# Substitutions in a minibinder against Treponema MntR

The starting design was a helical minibinder of 69 residues, modelled against the transcriptional regulator MntR from an unclassified Treponema. All structures and binding effects described here were computed, and none was measured.

Target sequence: MTQSLEDYLEVIGNLKNTNNNPRVKDIAAILKVSKPSVHTALHQLENKGMITHEHYGAITITKEGFKRYSDIKHRHDTLKQYLLQVLSVSAENAEKDACEMEHKMSDETFSKFEAKLAEHISSI

Starting design: NEEDENLTLEEAFRRFVEARDRFIDFADYYKLQKEEGKSEEEIKKLRKELKKVKDNYKEAYKRYKKAKQ

Co-folded model of the target and the binder:
Amino acid sequence: MTQSLEDYLEVIGNLKNTNNNPRVKDIAAILKVSKPSVHTALHQLENKGMITHEHYGAITITKEGFKRYSDIKHRHDTLKQYLLQVLSVSAENAEKDACEMEHKMSDETFSKFEAKLAEHISSI
Amino acid sequence: NEEDENLTLEEAFRRFVEARDRFIDFADYYKLQKEEGKSEEEIKKLRKELKKVKDNYKEAYKRYKKAKQ
């Protein structure tokens, strides 16, 4: 799955997590992209089996889509907390940099970040 | 079936995120109380609670990893 499709899936999952049905306009506003771009991404996510798009407009995340969303979200949150807690990066840059890092990191490298974060928190 | 399994994973992930966030927040609070020079009795109470919160986070993480498999 492409990096941009991962960003769309993350936004969809975050909206569902706040008990909101994702709407094209909300996704477009969050990602700062056009509504046609959102429609194209939704079609691609559906073709990959990550979401279903009901004929009344509701977006549902499939089991496989949620597995992928939870991986992305966990990586984002872990990297952001590492930058905040271990490196004392500002909140703004921690969010920005975590968003960039989460897509291109090997499982081995991420596991090392996660372990170091847990070690740091536990040293209190 | 697939919808039932997705709901189970979703709940495990929600619990994991909540437990992790509480652990991080409480660890920060505990550190600040130590730096402010709270009494030994207060610190012991906070450390017991921190241990509970940490253990809860570890259990929620195990459940999430299992549900994702």

The binder's second helix supplied most of the interface. Its Leu9, Glu10 and Phe13 surrounded target Phe66, Phe16 met target His74, and Phe23 and Ile24 covered target Ile121. From the third helix, Tyr64 hydrogen-bonded to target Ser70 and Lys68 formed a salt bridge with target Asp71. This design was the first baseline, and each step was made from, and compared with, the best design so far.

## 1. Tyr61Phe

Tyr61Phe left predicted binding about the same and was not kept. The third-helix ring still lay against target Glu114 but lost its hydrogen bond, suggesting that the hydroxyl contributed little.

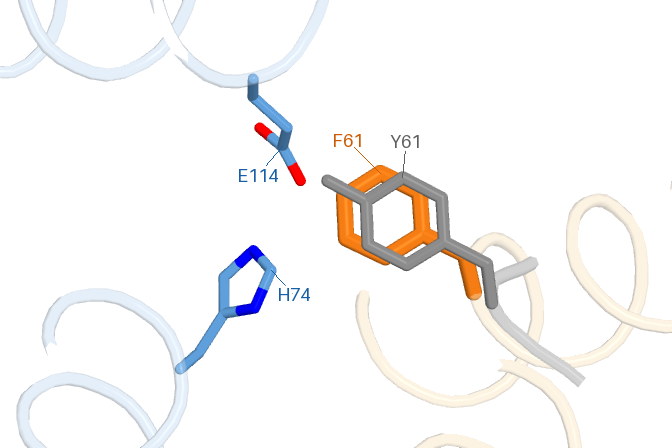
Tyr61Phe near target His74 and Glu114, with the old side chain gray, the new one orange and target residues blue. Dashes in these pictures mark polar contacts in a single prediction; the description keeps to bonds found in a majority of the models.

## 2. Phe13Lys

Phe13Lys gave a poorer predicted binder. Phenylalanine had rested against target Phe66, Ser70 and Lys73; in a different pose, lysine touched target His74 and formed a salt bridge with Asp71. The charge pair apparently could not replace the aromatic packing.

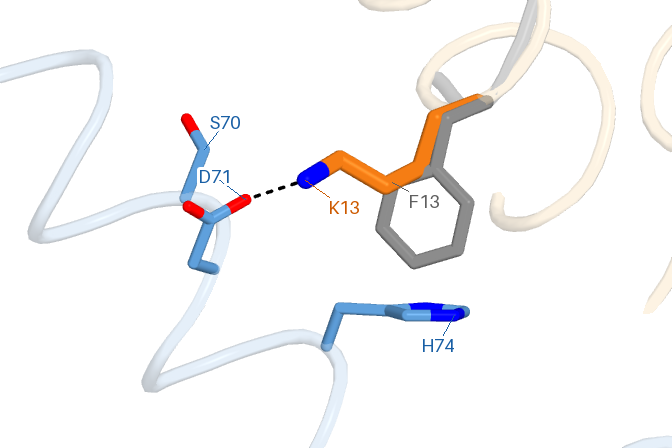
Phe13Lys with target Ser70, Asp71 and His74, the old binder overlaid on the new pose.

## 3. Phe13Val + Arg47Thr

Phe13Val + Arg47Thr ranked worse. The pose shifted, valine met target His74, and binder Leu9 lost target Phe66 and Lys67. Third-helix position 47 had no steady contact in either form, making removal of the ring the likelier cause.

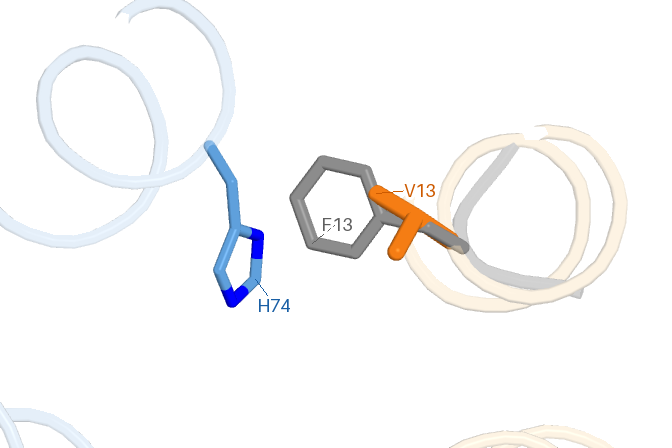
Phe13Val with target His74, the old binder overlaid on the new pose.

## 4. Phe23Arg + Tyr64Phe

Phe23Arg + Tyr64Phe was expected to reduce affinity. Arginine still reached target Ile121, while phenylalanine stayed against target Ser70 without the hydrogen bond. Binder Lys54 lost its bond to target Ser122, and binder Tyr61 gained one to target His74. Either the charge beside a hydrophobic residue or the missing hydroxyl could have been responsible.

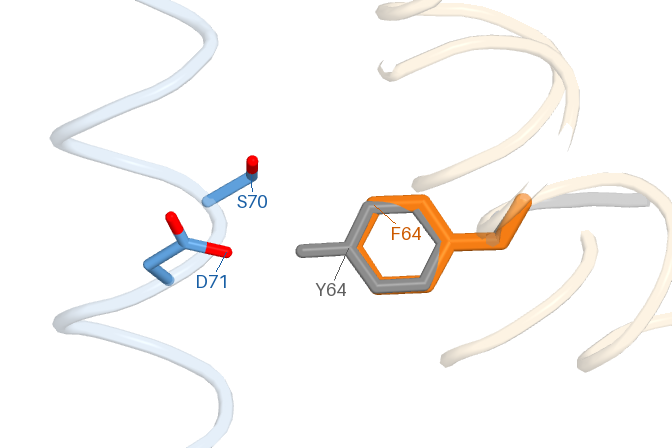
Tyr64Phe beside target Ser70 and Asp71.

## 5. Tyr64His

With Tyr64His, the design was predicted to bind worse. It could not be placed reliably, so its contacts were unknown. The shorter histidine may have been unable to reproduce tyrosine's packing and hydrogen bond at target Ser70.

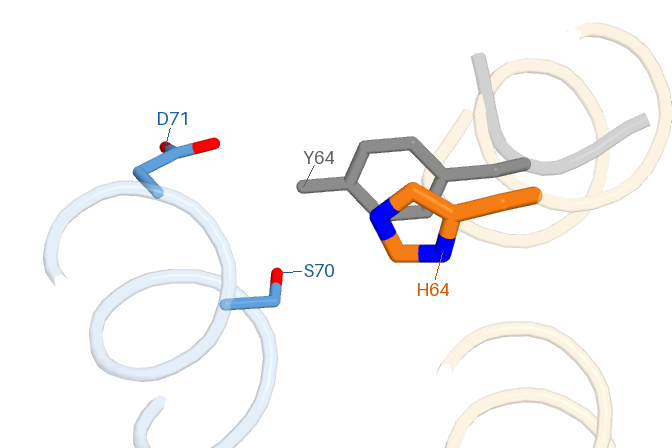
Tyr64His beside target Ser70 and Asp71.

## 6. Asn6Thr + Glu10Asp + Phe23Tyr

Asn6Thr + Glu10Asp + Phe23Tyr ranked far worse. The original residues had touched target Lys63, Phe66 and Ile121, respectively, so both ends of the interface changed together. No dependable pose emerged, and no single substitution could be blamed.

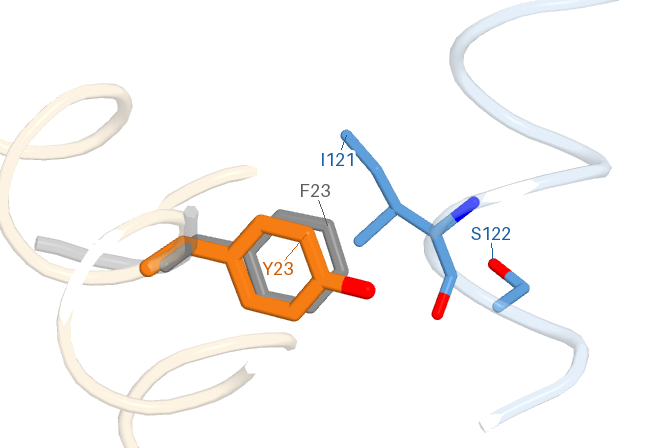
Phe23Tyr with target Ile121 and Ser122, the variant overlaid on the earlier pose.

## 7. Arg47His + Gln69Met

Arg47His + Gln69Met made little difference to predicted affinity, and the baseline stood. Position 47 still had no stable partner, and the binder's last residue only grazed target Lys67 in either form.

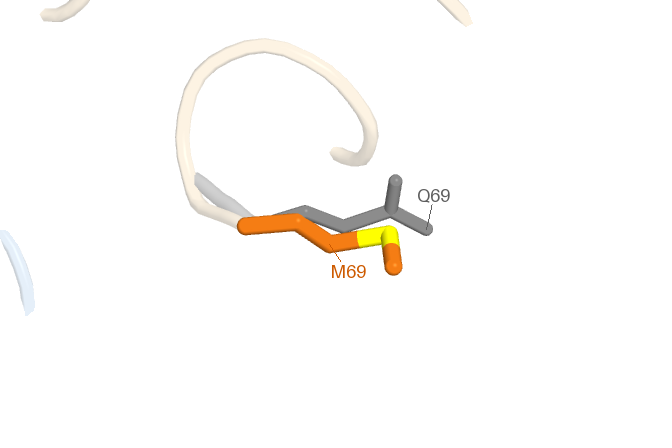
Gln69Met, with no target residue close enough to draw.

## 8. Glu2Tyr + Arg47Leu

Glu2Tyr + Arg47Leu ranked about level with the baseline and was set aside. Neither position, on the first and third helices respectively, engaged the target steadily before or after, so the added hydrophobic surface presumably went unused.

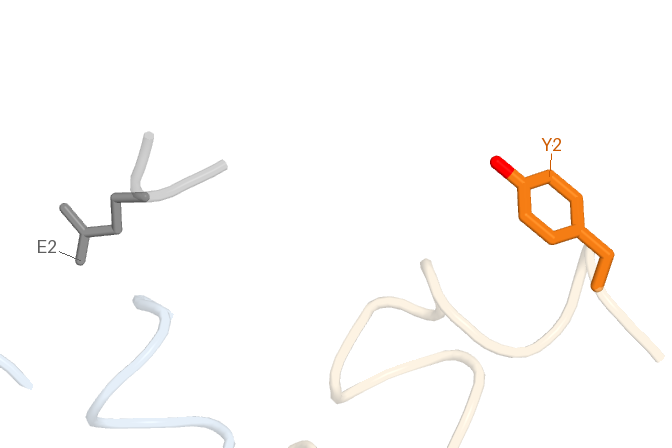
Glu2Tyr, the old binder overlaid on the new pose, with no target residue nearby.

## 9. Phe23Leu

Phe23Leu was predicted to bind about as well and was not retained. Leucine preserved the contact with target Ile121, although binder Ile24 lost it, and binder Lys54 moved its hydrogen bond to the backbone of target Ser122. A smaller hydrophobic side chain seemed sufficient here.

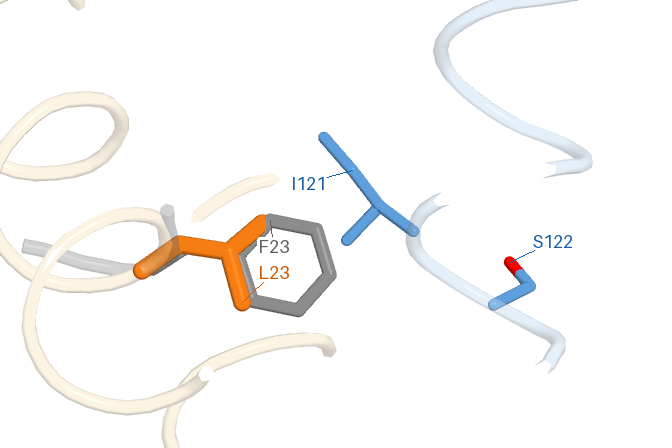
Phe23Leu beside target Ile121 and Ser122.

## 10. Ala27Tyr

Ala27Tyr was predicted to boost binding and became the baseline. On the second helix, alanine had scarcely reached target Ile121, whereas tyrosine extended to the target's terminal Ile124. The pose shifted, bringing binder Phe13 against target Tyr69 and binder Arg20 against target Gln81. The added packing probably outweighed the approach of Arg20 to the like-charged target Lys73 and the lost bond to target Ser122.

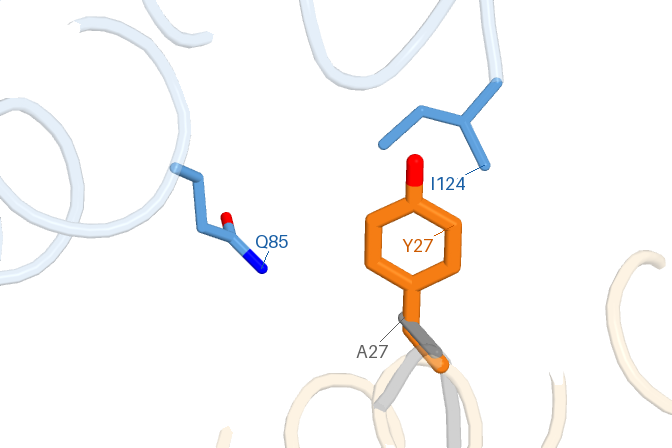
Ala27Tyr with target Gln85 and Ile124, the old binder overlaid on the new pose.

## 11. Glu3Asp + Glu40Pro

Glu3Asp + Glu40Pro left the ranking essentially unchanged and was not carried forward. These first- and third-helix positions had no lasting target contact in either design. Binder Lys68 lost some packing against target Asp71, at no apparent cost.

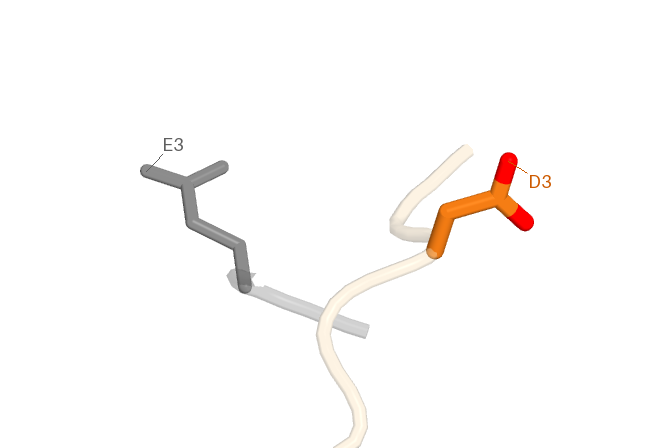
Glu3Asp, the old binder overlaid on the new pose, with no target residue nearby.

## 12. Tyr61Lys + Tyr64Trp

Tyr61Lys + Tyr64Trp was predicted to diminish binding. Lysine formed a salt bridge with target Glu114 but gave up tyrosine's contact with target His74. Tryptophan stayed against target Ser70 and His74, keeping the hydrogen bond to the serine side chain but not to its backbone. As the pose shifted, binder Phe13 left target Tyr69. Losing the ring at position 61 may have mattered, but neither substitution was tested alone.

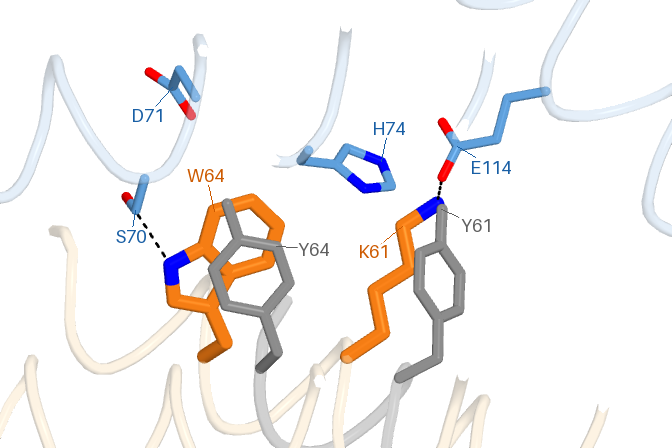
Tyr61Lys + Tyr64Trp among target Ser70, Asp71, His74 and Glu114.

## 13. Tyr57Phe

Tyr57Phe produced a far poorer predicted binder. The third-helix tyrosine had hydrogen-bonded to target Gln81 and leaned on Ile121; phenylalanine held neither contact. The pose shifted, with binder Tyr27 and Asp28 engaging target Gln85 and binder Phe23 leaving target Ile124. A wholly nonpolar ring may have suited this partly polar site badly.

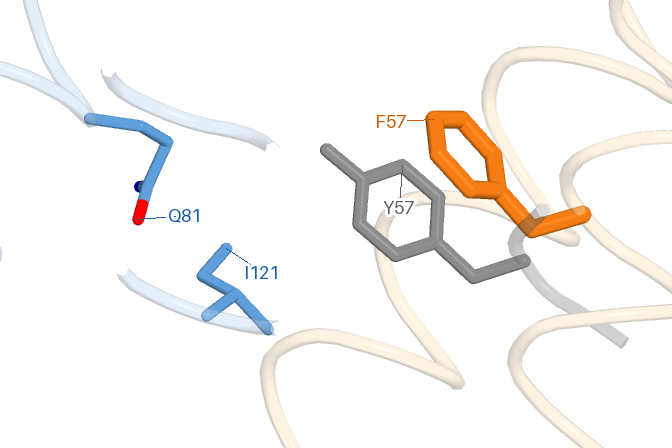
Tyr57Phe beside target Gln81 and Ile121.

## 14. Phe23Leu + Tyr57Asp

Phe23Leu + Tyr57Asp ranked better, and both substitutions entered the baseline. Leucine kept target Ile121 but not Ile124, and aspartate made no steady contact. Binder Tyr27 gained packing against target Gln85 and His120, plus a hydrogen bond to the histidine. Binder Arg20 lost its salt bridge to target Asp77 but also moved clear of target Lys73.

The contacts of binder Tyr57 were thus dispensable in this setting, so their loss alone hardly explained step 13. Phe23Leu had been neutral on an earlier baseline, and the gain here may have come indirectly from the pair.

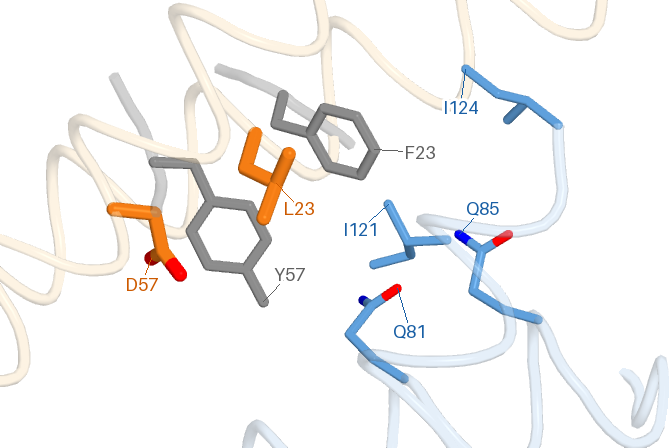
Phe23Leu + Tyr57Asp among target Gln81, Gln85, Ile121 and Ile124.

## 15. Leu23Trp + Asp28Asn + Tyr64Trp

Leu23Trp + Asp28Asn + Tyr64Trp was expected to enhance affinity and became the baseline. Where leucine had met only target Ile121, tryptophan spanned target Ala118, Ile121 and Ser122 and hydrogen-bonded to the Ile121 backbone. Binder Trp64 kept the bond to target Ser70 and added contact with His74, while binder Asn28 lost aspartate's bond to target Gln85. Binder Tyr30 and Lys34 gained bonds to the backbone of target Ile124. Indole rings offer both a broad surface and a hydrogen-bond donor, a plausible advantage, though the three changes were judged together.

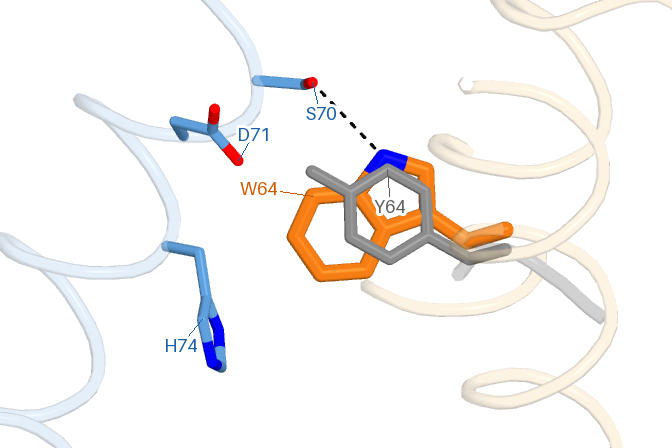
Tyr64Trp beside target Ser70, Asp71 and His74.

## 16. Arg20Gln + Trp23Phe

Arg20Gln + Trp23Phe was predicted to bind worse. Position 20 only brushed the target in either form. Phenylalanine retained target Ile121 but lost the backbone bond and the reach to target Ala118 and Ser122, pointing to the missing indole as the likelier cause.

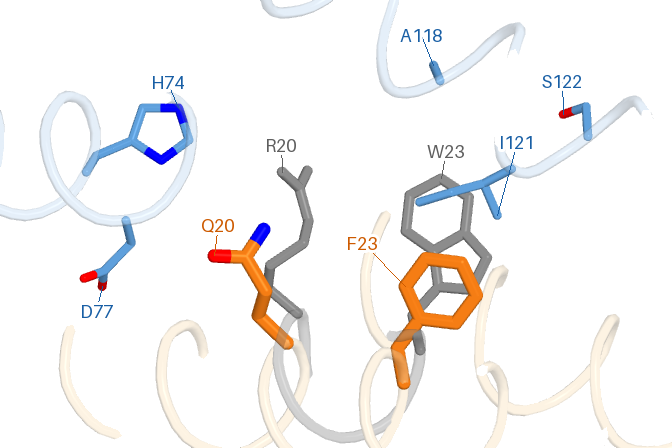
Arg20Gln + Trp23Phe among target His74, Asp77, Ala118, Ile121 and Ser122.

## 17. Leu9Glu + Val17Tyr

Leu9Glu + Val17Tyr was expected to reduce affinity sharply. Glutamate gained a salt bridge with target Lys67 but abandoned target Phe66, while tyrosine touched target Lys73 as valine had. At the far end, binder Tyr30 lost target Ile124. Putting a charge beside the target's phenylalanine was a plausible cost, although the bulkier tyrosine may have contributed.

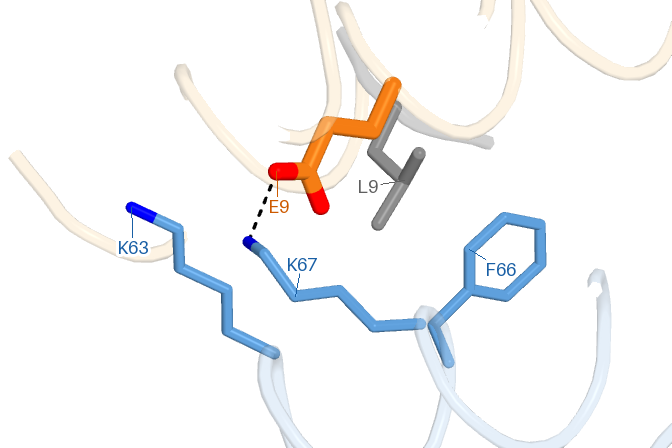
Leu9Glu beside target Lys63, Phe66 and Lys67.

## 18. Glu10Asp + Tyr61Trp

Glu10Asp + Tyr61Trp ranked about the same and was not adopted. The shorter aspartate lost target Phe66, while tryptophan settled against target Ser70 and His74, where tyrosine had made only glancing contact with His74 and Glu114. In the shifted pose, binder Leu9 moved from target Phe66 and Lys67 to Lys63. Gains and losses may have cancelled.

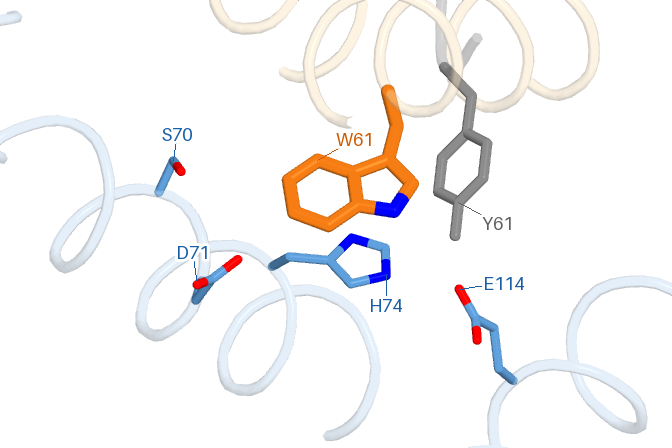
Tyr61Trp among target Ser70, Asp71, His74 and Glu114.

## The final design and what the predictions favored

The best design came from step 15 and differed from the start by Phe23Trp + Ala27Tyr + Asp28Asn + Tyr57Asp + Tyr64Trp. It ranked far better than the start, with a confidently predicted interface.

Final design: NEEDENLTLEEAFRRFVEARDRWIDFYNYYKLQKEEGKSEEEIKKLRKELKKVKDNDKEAYKRWKKAKQ

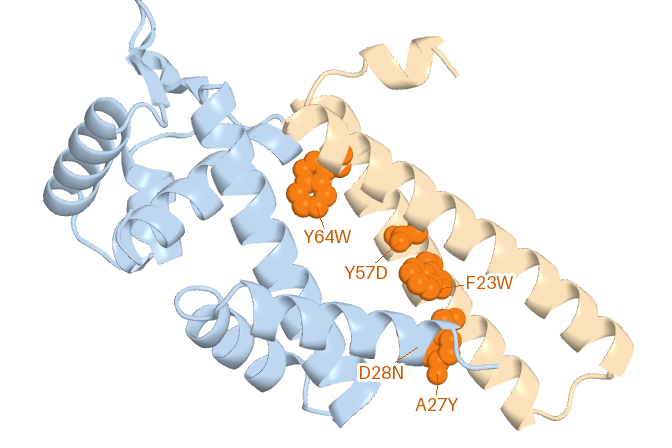
The final complex, with the target pale blue, the binder pale orange and side chains that differ from the start as orange spheres.

The predictions favored hydrophobic packing at both ends of the site. Around target Phe66, that meant leucine at binder position 9 and phenylalanine at 13. Around target Ile121, it meant tryptophan at binder position 23 and tyrosine at 27, supported by hydrogen bonds from binder Tyr30 and Lys34 to the target's terminal backbone. Against target Ser70, binder position 64 appeared to need a large ring able to hydrogen-bond, either tyrosine or tryptophan.

The predictions argued against phenylalanine at binder position 57, histidine at 64 and, less directly, valine at 13. Changes confined to peripheral positions achieved little. Every variant that placed a charge at binder position 9, 13, 23 or 61 ranked worse, even when it gained a salt bridge, although only position 13 was tested that way alone.